Designing a minibinder against a GrpB-like protein

A lysine on one of the target's helices marks the centre of this site, where charged contacts meet hydrophobic packing. The target is a GrpB-like predicted nucleotidyltransferase (UPF0157 family) from Pseudomonadota, and the binder has 80 residues. Nothing here comes from an experiment: structures and binding outcomes are all computed.

Target sequence: MNDEAHEKSLGLRDGTLRLMPYRPEWPELYQQEAARIERSVPSDLDIQIHHIGSTSVEGLAAKPILDIALVAKKEDEPRVADALEALGYADRGERSGRHFIREEGMGVRTHNLHLYAPNDDRMIKQIAFRDILRRNPQARDEYMSIKISLLGGARQDYAPGKTDFITALLSA

Starting binder: DEDLRAVRIKAIQVLMLGAMVLGNKKLFNRYAKLLKEKYGVDADDVDFDNLDIDEDFEEVLESLSEEEFEEKIEALEKFL

Structure prediction before any mutation:
Amino acid sequence: MNDEAHEKSLGLRDGTLRLMPYRPEWPELYQQEAARIERSVPSDLDIQIHHIGSTSVEGLAAKPILDIALVAKKEDEPRVADALEALGYADRGERSGRHFIREEGMGVRTHNLHLYAPNDDRMIKQIAFRDILRRNPQARDEYMSIKISLLGGARQDYAPGKTDFITALLSA
Amino acid sequence: DEDLRAVRIKAIQVLMLGAMVLGNKKLFNRYAKLLKEKYGVDADDVDFDNLDIDEDFEEVLESLSEEEFEEKIEALEKFL
Repeated sequence: MNDEAHEKSLGLRDGTLRLMPYRPEWPELYQQEAARIERSVPSDLDIQIHHIGSTSVEGLAAKPILDIALVAKKEDEPRVADALEALGYADRGERSGRHFIREEGMGVRTHNLHLYAPNDDRMIKQIAFRDILRRNPQARDEYMSIKISLLGGARQDYAPGKTDFITALLSA
Repeated sequence: DEDLRAVRIKAIQVLMLGAMVLGNKKLFNRYAKLLKEKYGVDADDVDFDNLDIDEDFEEVLESLSEEEFEEKIEALEKFL
């Protein structure tokens, strides 16, 4: 049994919210997944892989889900998508690029992956923001304070009031 | 500090998105005015469909009641 998996460095059940303190194993888990993707994608394709989102910033609290940006030429997208699906990623359609997710067991998300064409402005902005937080601890700490204020600890912010509100809107 | 400016612009955009999800036009317009007047960013130029936000924020915004959102806004305004 792999006891390290029980510490839950990655994995969040769908429909739940949990903000974790930064986990030092996140960069290594990213590197492992990037290597897995590199091995699966045909070697004739030119790709770039980036660690993005809050798990890519040392000291920043985040949900335990890795965010990955994968860059490939538009014409190569179908072959890259096939490789991702062979690795267990599920296509979720267009959402900031072509969005793929990987789960561990039923409904436990571990990875979000966004497939972009080169020079996609959304990808550029994600990387630029990551780099701001990486280079400027004061900016990172302010961003973390804002995030914690909005999230308020996982269980408190998940009160059923929003569910009732949305149900009422849909029934009207 | 340009880095802090970027973080605060992002925060205002997250609050505007939250106001959109809740259908609260008054809050949306309040933050659109703040964004324009203090940071020089026109809300019409913001691509809310492709806004680069932390997915943590996105899920929280979808789960908050209007009352919870307004309470959290007050705490955040100290940074903005």

Each round makes substitutions in the reference, the best design so far.

Round 1. Problem: Binder Ile12, in helix 1, has no steady target contact. What does Ile12Val do? Solution: It is predicted to be tolerated, and the reference stays. The pose shifts, but valine also makes no lasting contact, so the missing methyl group probably matters little.

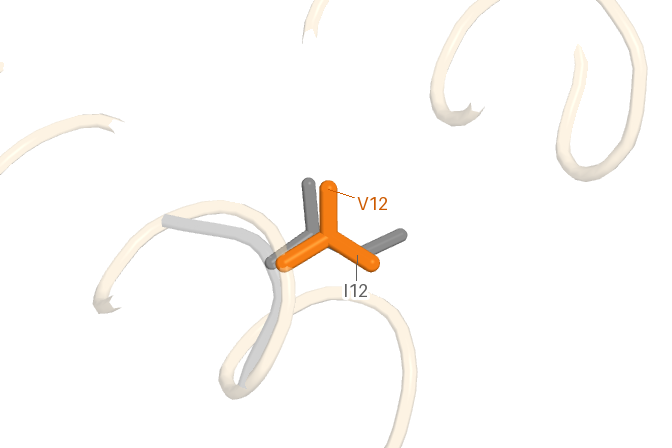
Ile12Val, with no target residue near enough to draw; close-ups show old side chains in gray, new ones in orange and target residues in blue. Dashes in these pictures mark polar contacts in a single prediction; the description keeps to bonds found in a majority of the models.

Round 2. Problem: Binder Leu4 packs against target Gln138, Ala139 and Glu142, Phe57 against target Tyr143, Ile146, Lys147 and Leu150, and Lys72 against target Leu150. Ser65 makes no contact. How does Leu4Tyr + Phe57Ile + Ser65Leu + Lys72Asn fare? Solution: It is predicted to bind far worse. Tyr4 loses target Ala139, and Ile57 loses target Ile146 and Leu150, although Asn72 hydrogen-bonds to that leucine's backbone. Thinner hydrophobic packing may be responsible.

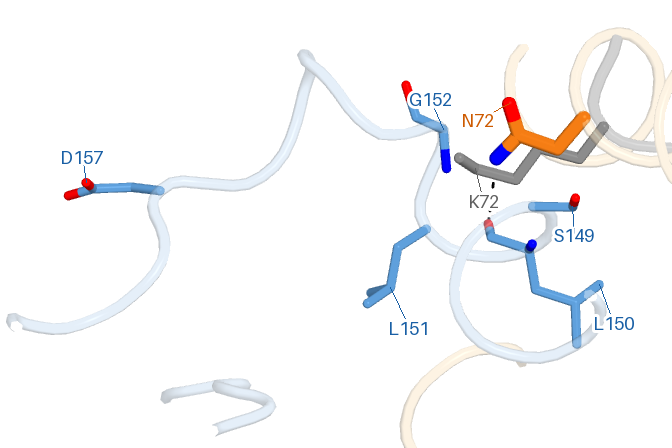
Lys72Asn beside target Ser149, Leu150, Leu151 and Gly152.

Round 3. Problem: The binder's loop residue Asp56 forms salt bridges with target Lys63 and Lys147, while Leu4 rests on target Gln138, Ala139 and Glu142. What follows from Leu4His + Asp56Phe? Solution: A large predicted loss. The variant cannot be placed reliably, so its contacts are unknown. Phenylalanine cannot pair with lysine's charge, but the histidine could also be to blame.

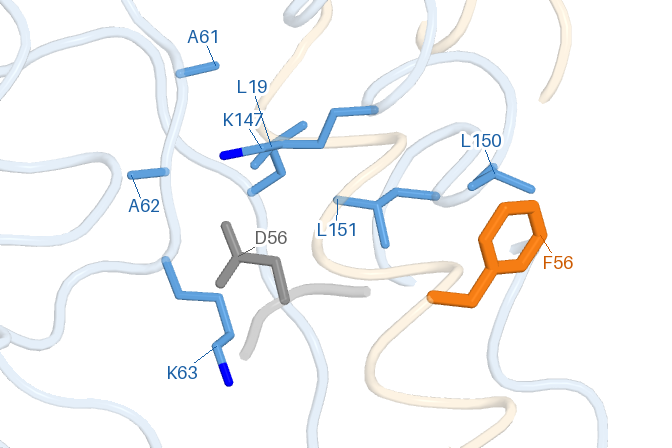
Asp56Phe laid onto the earlier pose, near target Lys63, Lys147 and Leu151.

Round 4. Problem: Binder Asp3 forms a salt bridge with target Arg135 and a hydrogen bond with target Asn136, and Glu58 pairs with target Arg95. Leu64 grazes target Leu150, and Leu22 touches nothing steadily. What about Asp3Asn + Leu22Val + Glu58Asp + Leu64Ser? Solution: The modelled interface deteriorates. Asp58 keeps its salt bridge, but neutral Asn3 loses both polar links, and the shifted pose breaks the bridges to target Lys63. Lost charge pairing is a plausible cause.

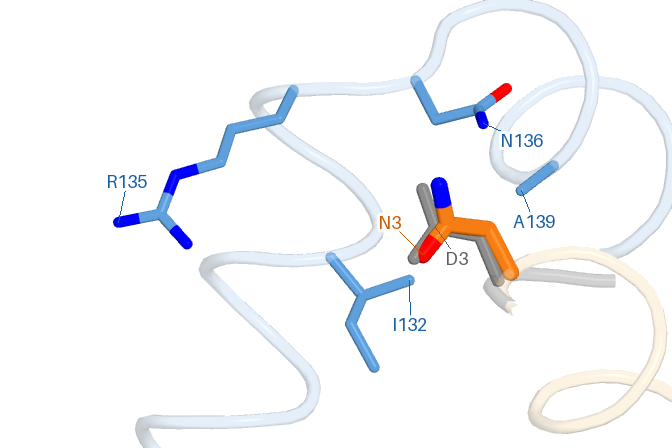
Asp3Asn with target Ile132, Arg135 and Asn136.

Round 5. Problem: Binder Val7 nestles among target Phe129, Ala139 and Tyr143, and Leu76, in helix 5, lies on target Ile146, Ser149 and Leu150. How does Val7Phe + Leu76Met rank? Solution: Far worse, with no dependable pose. An aromatic ring may overfill the valine's niche, though the methionine's share is unknown.

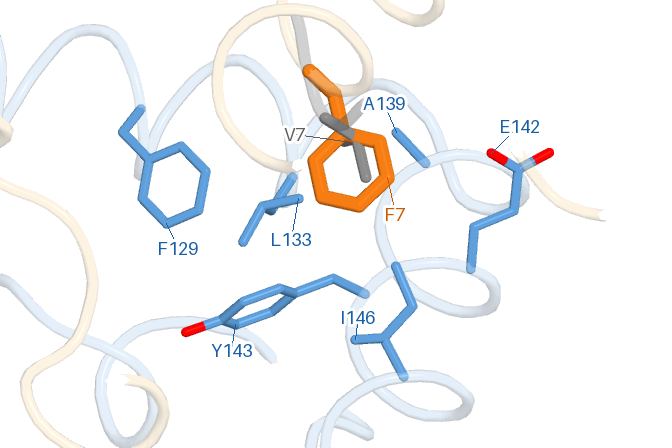
Val7Phe among target Phe129, Ala139, Tyr143 and Ile146.

Round 6. Problem: Binder Asp54 hydrogen-bonds to target Ser54 and, like Asp56, pairs with target Lys147. Glu58 pairs with target Arg95, and Leu64 brushes target Leu150. What does Asp54Leu + Asp56Ile + Glu58Asp + Leu64Glu do? Solution: It is predicted to bind worse. In a shifted pose, Leu54 makes no contact, Ile56 lies on target Tyr143 and Ile146, Asp58 switches to target Lys63, and Glu64 reaches target Tyr158. These contacts apparently fail to replace the loop's salt bridges.

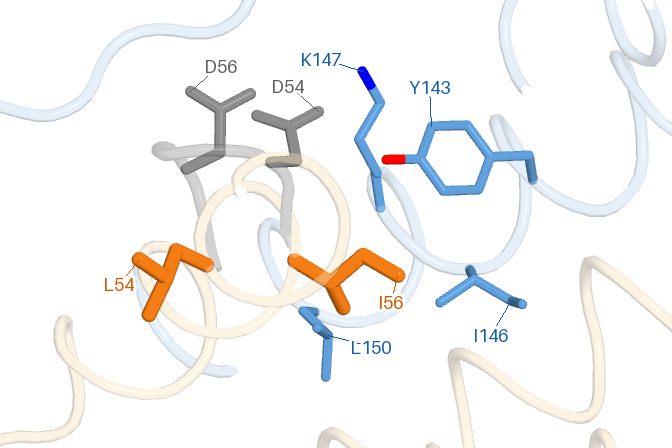
Asp54Leu + Asp56Ile near target Tyr143, Ile146 and Lys147, with the old binder laid onto the new pose.

Round 7. Problem: Binder Asp54 engages target Ser54 and Lys147, while Val60, in helix 4, contacts target Leu17, Leu150 and Leu151. What is the effect of Asp54Glu + Val60Leu? Solution: A predicted gain, and this becomes the reference. Leu60 keeps the same partners. Glu54 keeps its own and adds packing and a hydrogen bond with target Tyr143. Longer reach with the same charge may help, but neither substitution is tested alone.

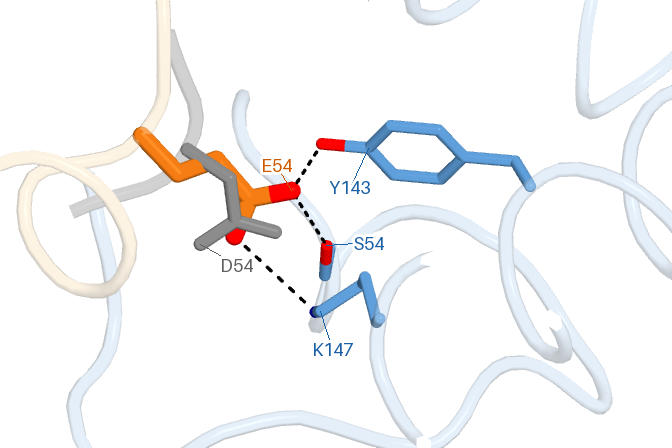
Asp54Glu with target Ser54, Tyr143 and Lys147.

Round 8. Problem: Binder Glu55 pairs with target Arg95 and hydrogen-bonds to target Asn112. Phe57 and Leu76 both cover target Leu150, and Leu51 makes no contact. How does Leu51Asp + Glu55Asp + Phe57Tyr + Leu76Gly fare? Solution: It is predicted to be severely damaging. The binder sits differently, with Tyr57 and Gly76 off the target and both new aspartates near the like charge of target Asp67. Lost packing and repulsion may both contribute.

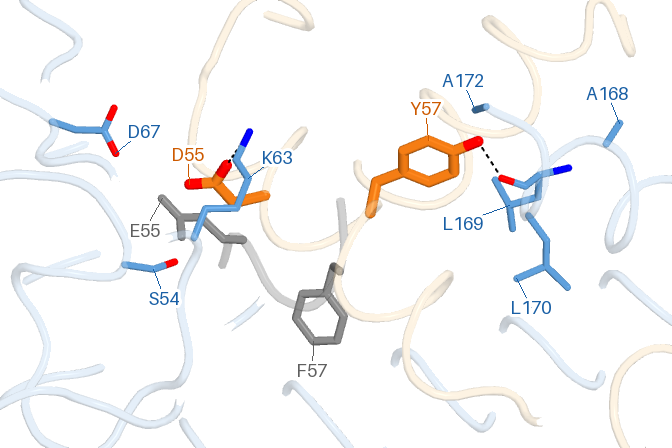
Glu55Asp + Phe57Tyr with target Ser54, Lys63 and Asp67, the old binder laid onto the new pose.

Round 9. Problem: Binder Glu55 still contacts target Arg95 and Asn112. What does Glu55Asp do alone? Solution: The design ranks about the same, so the reference is unchanged. Asp55 keeps the hydrogen bond to target Asn112, loses the salt bridge and sits near target Asp67. That bridge seems dispensable, and this substitution alone does not explain round 8.

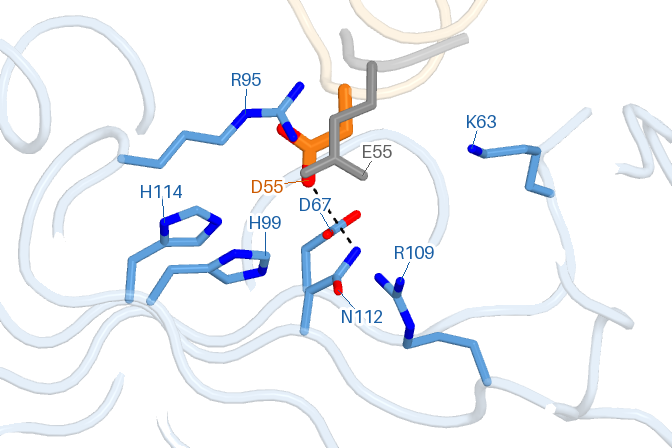
Glu55Asp near target Asp67, Arg95 and Asn112.

Round 10. Problem: Binder Lys10 lies on target Phe129, Glu55 pairs with target Arg95, and Leu60 contacts target Leu17, Leu150 and Leu151. Tyr31, in helix 2, makes no contact. What follows from Lys10Phe + Tyr31Phe + Glu55Asp + Leu60Val? Solution: The modelled interface improves, and all four are carried forward. The pose shifts: Phe10 meets target Tyr143, Asp55 pairs with target Lys147, and Val60 retains only target Leu151. Binder Val14 now reaches target Leu150. An aromatic ring plausibly suits this hydrophobic surface, but the credit cannot be divided.

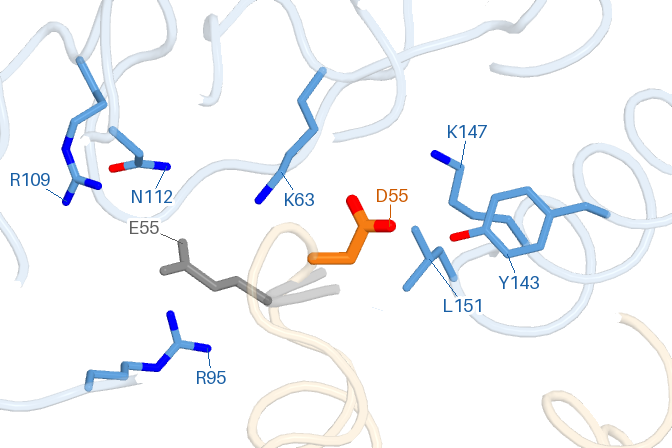
Glu55Asp near target Lys63, Arg95 and Lys147.

Round 11. Problem: Binder Phe57 now rests on target Lys147, Leu150 and Leu151. How does Phe57Val rank? Solution: Level with the reference, which is kept. Val57 holds target Lys147 and Leu150 as the pose shifts, and Asp56 regains a bridge to that lysine. The ring appears unnecessary in this background.

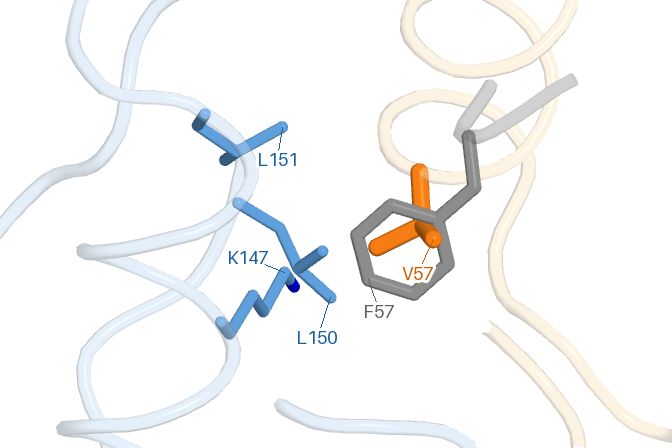
Phe57Val against target Lys147, Leu150 and Leu151.

Round 12. Problem: Binder Asp3 bonds to target Arg135 and Asn136, and Ala11 touches target Ile146. What does Asp3Leu + Ala11Met do? Solution: The predicted loss is large. Leu3 packs on target Ile132 and Asn136 without polar bonds. Met11 adds target Tyr143, but Val7 loses target Phe129, Glu142 and Tyr143. The missing charge, the added bulk or both may displace helix 1.

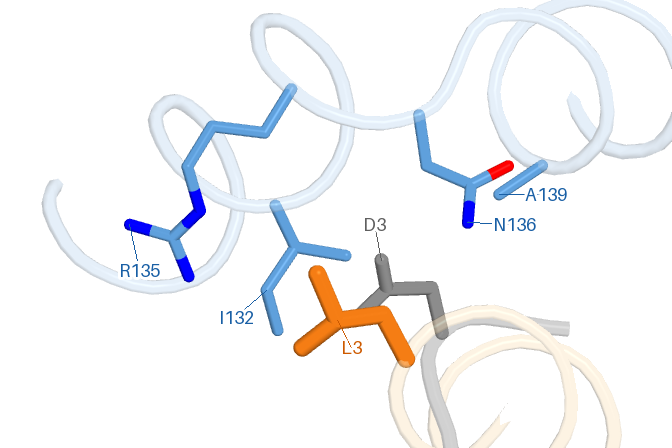
Asp3Leu beside target Ile132, Arg135 and Asn136.

Round 13. Problem: Binder Leu22, in helix 1, has no steady target partner. What is the effect of Leu22Arg? Solution: It is predicted to be advantageous and enters the reference. Arg22 has no partner either. Elsewhere, Phe10 gains target Phe129 and Ile146, and Asp49 packs against target Arg95. Any benefit seems indirect, and the contacts do not reveal its cause.

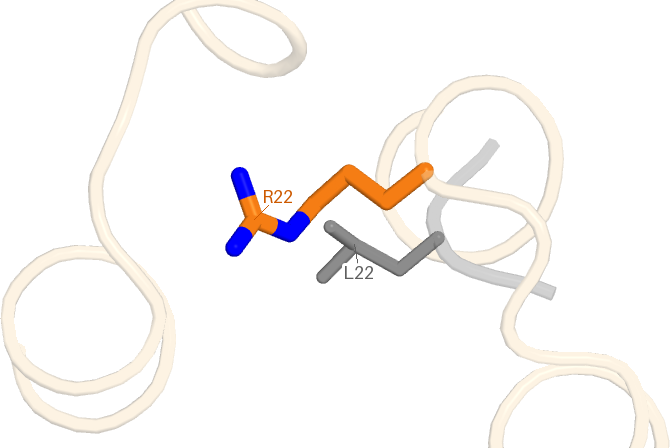
Leu22Arg, with no target residue near enough to draw.

Round 14. Problem: Binder Val7 contacts target Phe129, Ala139, Glu142 and Tyr143, and Arg8 pairs with target Glu142. Phe57 and Lys72 lie on target Leu150, with Lys72 also bonding to the backbone of target Ser149 and Gly152. How does Val7Leu + Arg8Gln + Phe57Tyr + Lys72Ile fare? Solution: It is predicted to bind far worse. Leu7 and Gln8 lose target Glu142, and Ile72 cannot make lysine's hydrogen bonds. Tyr57 bonds to target Tyr143 but gives up target Lys147 and Leu151. Several losses probably add together.

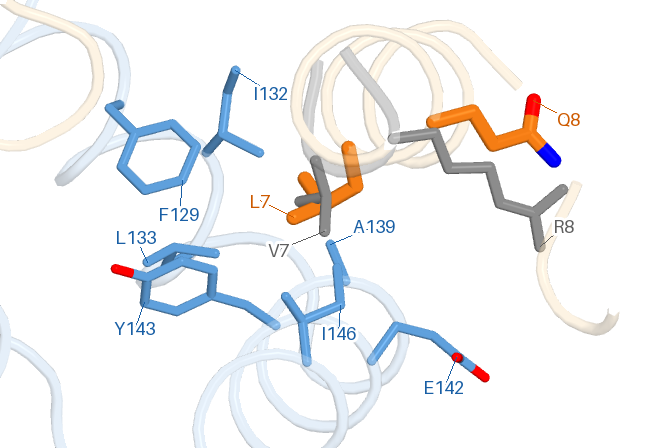
Val7Leu + Arg8Gln near target Phe129, Glu142 and Tyr143.

Round 15. Problem: Binder Asp3 packs on target Ile132 and bonds to target Arg135 and Asn136. What does Asp3Met do? Solution: The modelled interface deteriorates sharply, and the reference stands. Met3 touches target Arg135 and Asn136 but forms neither salt bridge nor hydrogen bond. This lone substitution, together with the asparagine and leucine variants, suggests that the negative charge matters.

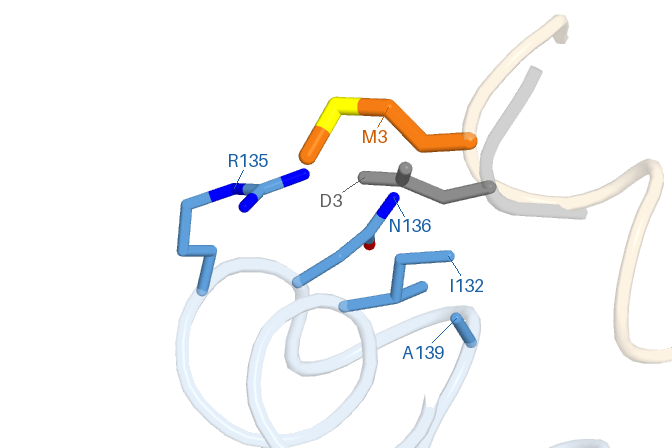
Asp3Met beside target Ile132, Arg135 and Asn136.

The best design comes from round 13. It carries Lys10Phe + Leu22Arg + Tyr31Phe + Asp54Glu + Glu55Asp and is predicted to bind far better than the start, with a confidently modelled interface.

Final binder: DEDLRAVRIFAIQVLMLGAMVRGNKKLFNRFAKLLKEKYGVDADDVDFDNLDIEDDFEEVLESLSEEEFEEKIEALEKFL

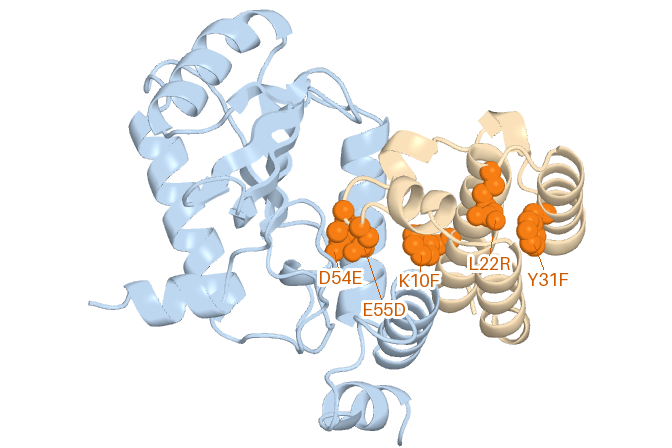
The final complex, with the target pale blue, the binder pale orange and side chains that differ from the start as orange spheres.

Against this target, the predictions favor aspartate at binder position 3, facing target Arg135 and Asn136, and an acidic loop at 54 to 56 for target Lys147 and Lys63. They favor hydrophobic cover of target Phe129, Tyr143, Ile146, Leu150 and Leu151, supplied by compact Val7 and Ala11, aromatic Phe10, Leu76, and phenylalanine or valine at 57. Binder Arg8 and Lys72 add polar links at the edges, and arginine is preferred to leucine at 22 despite making no contact. The clearest thing to avoid is an uncharged residue at 3. On evidence from combined substitutions only, the predictions also disfavor hydrophobic residues at 54 and 56, extra bulk at 7 and 11, and tyrosine at 57.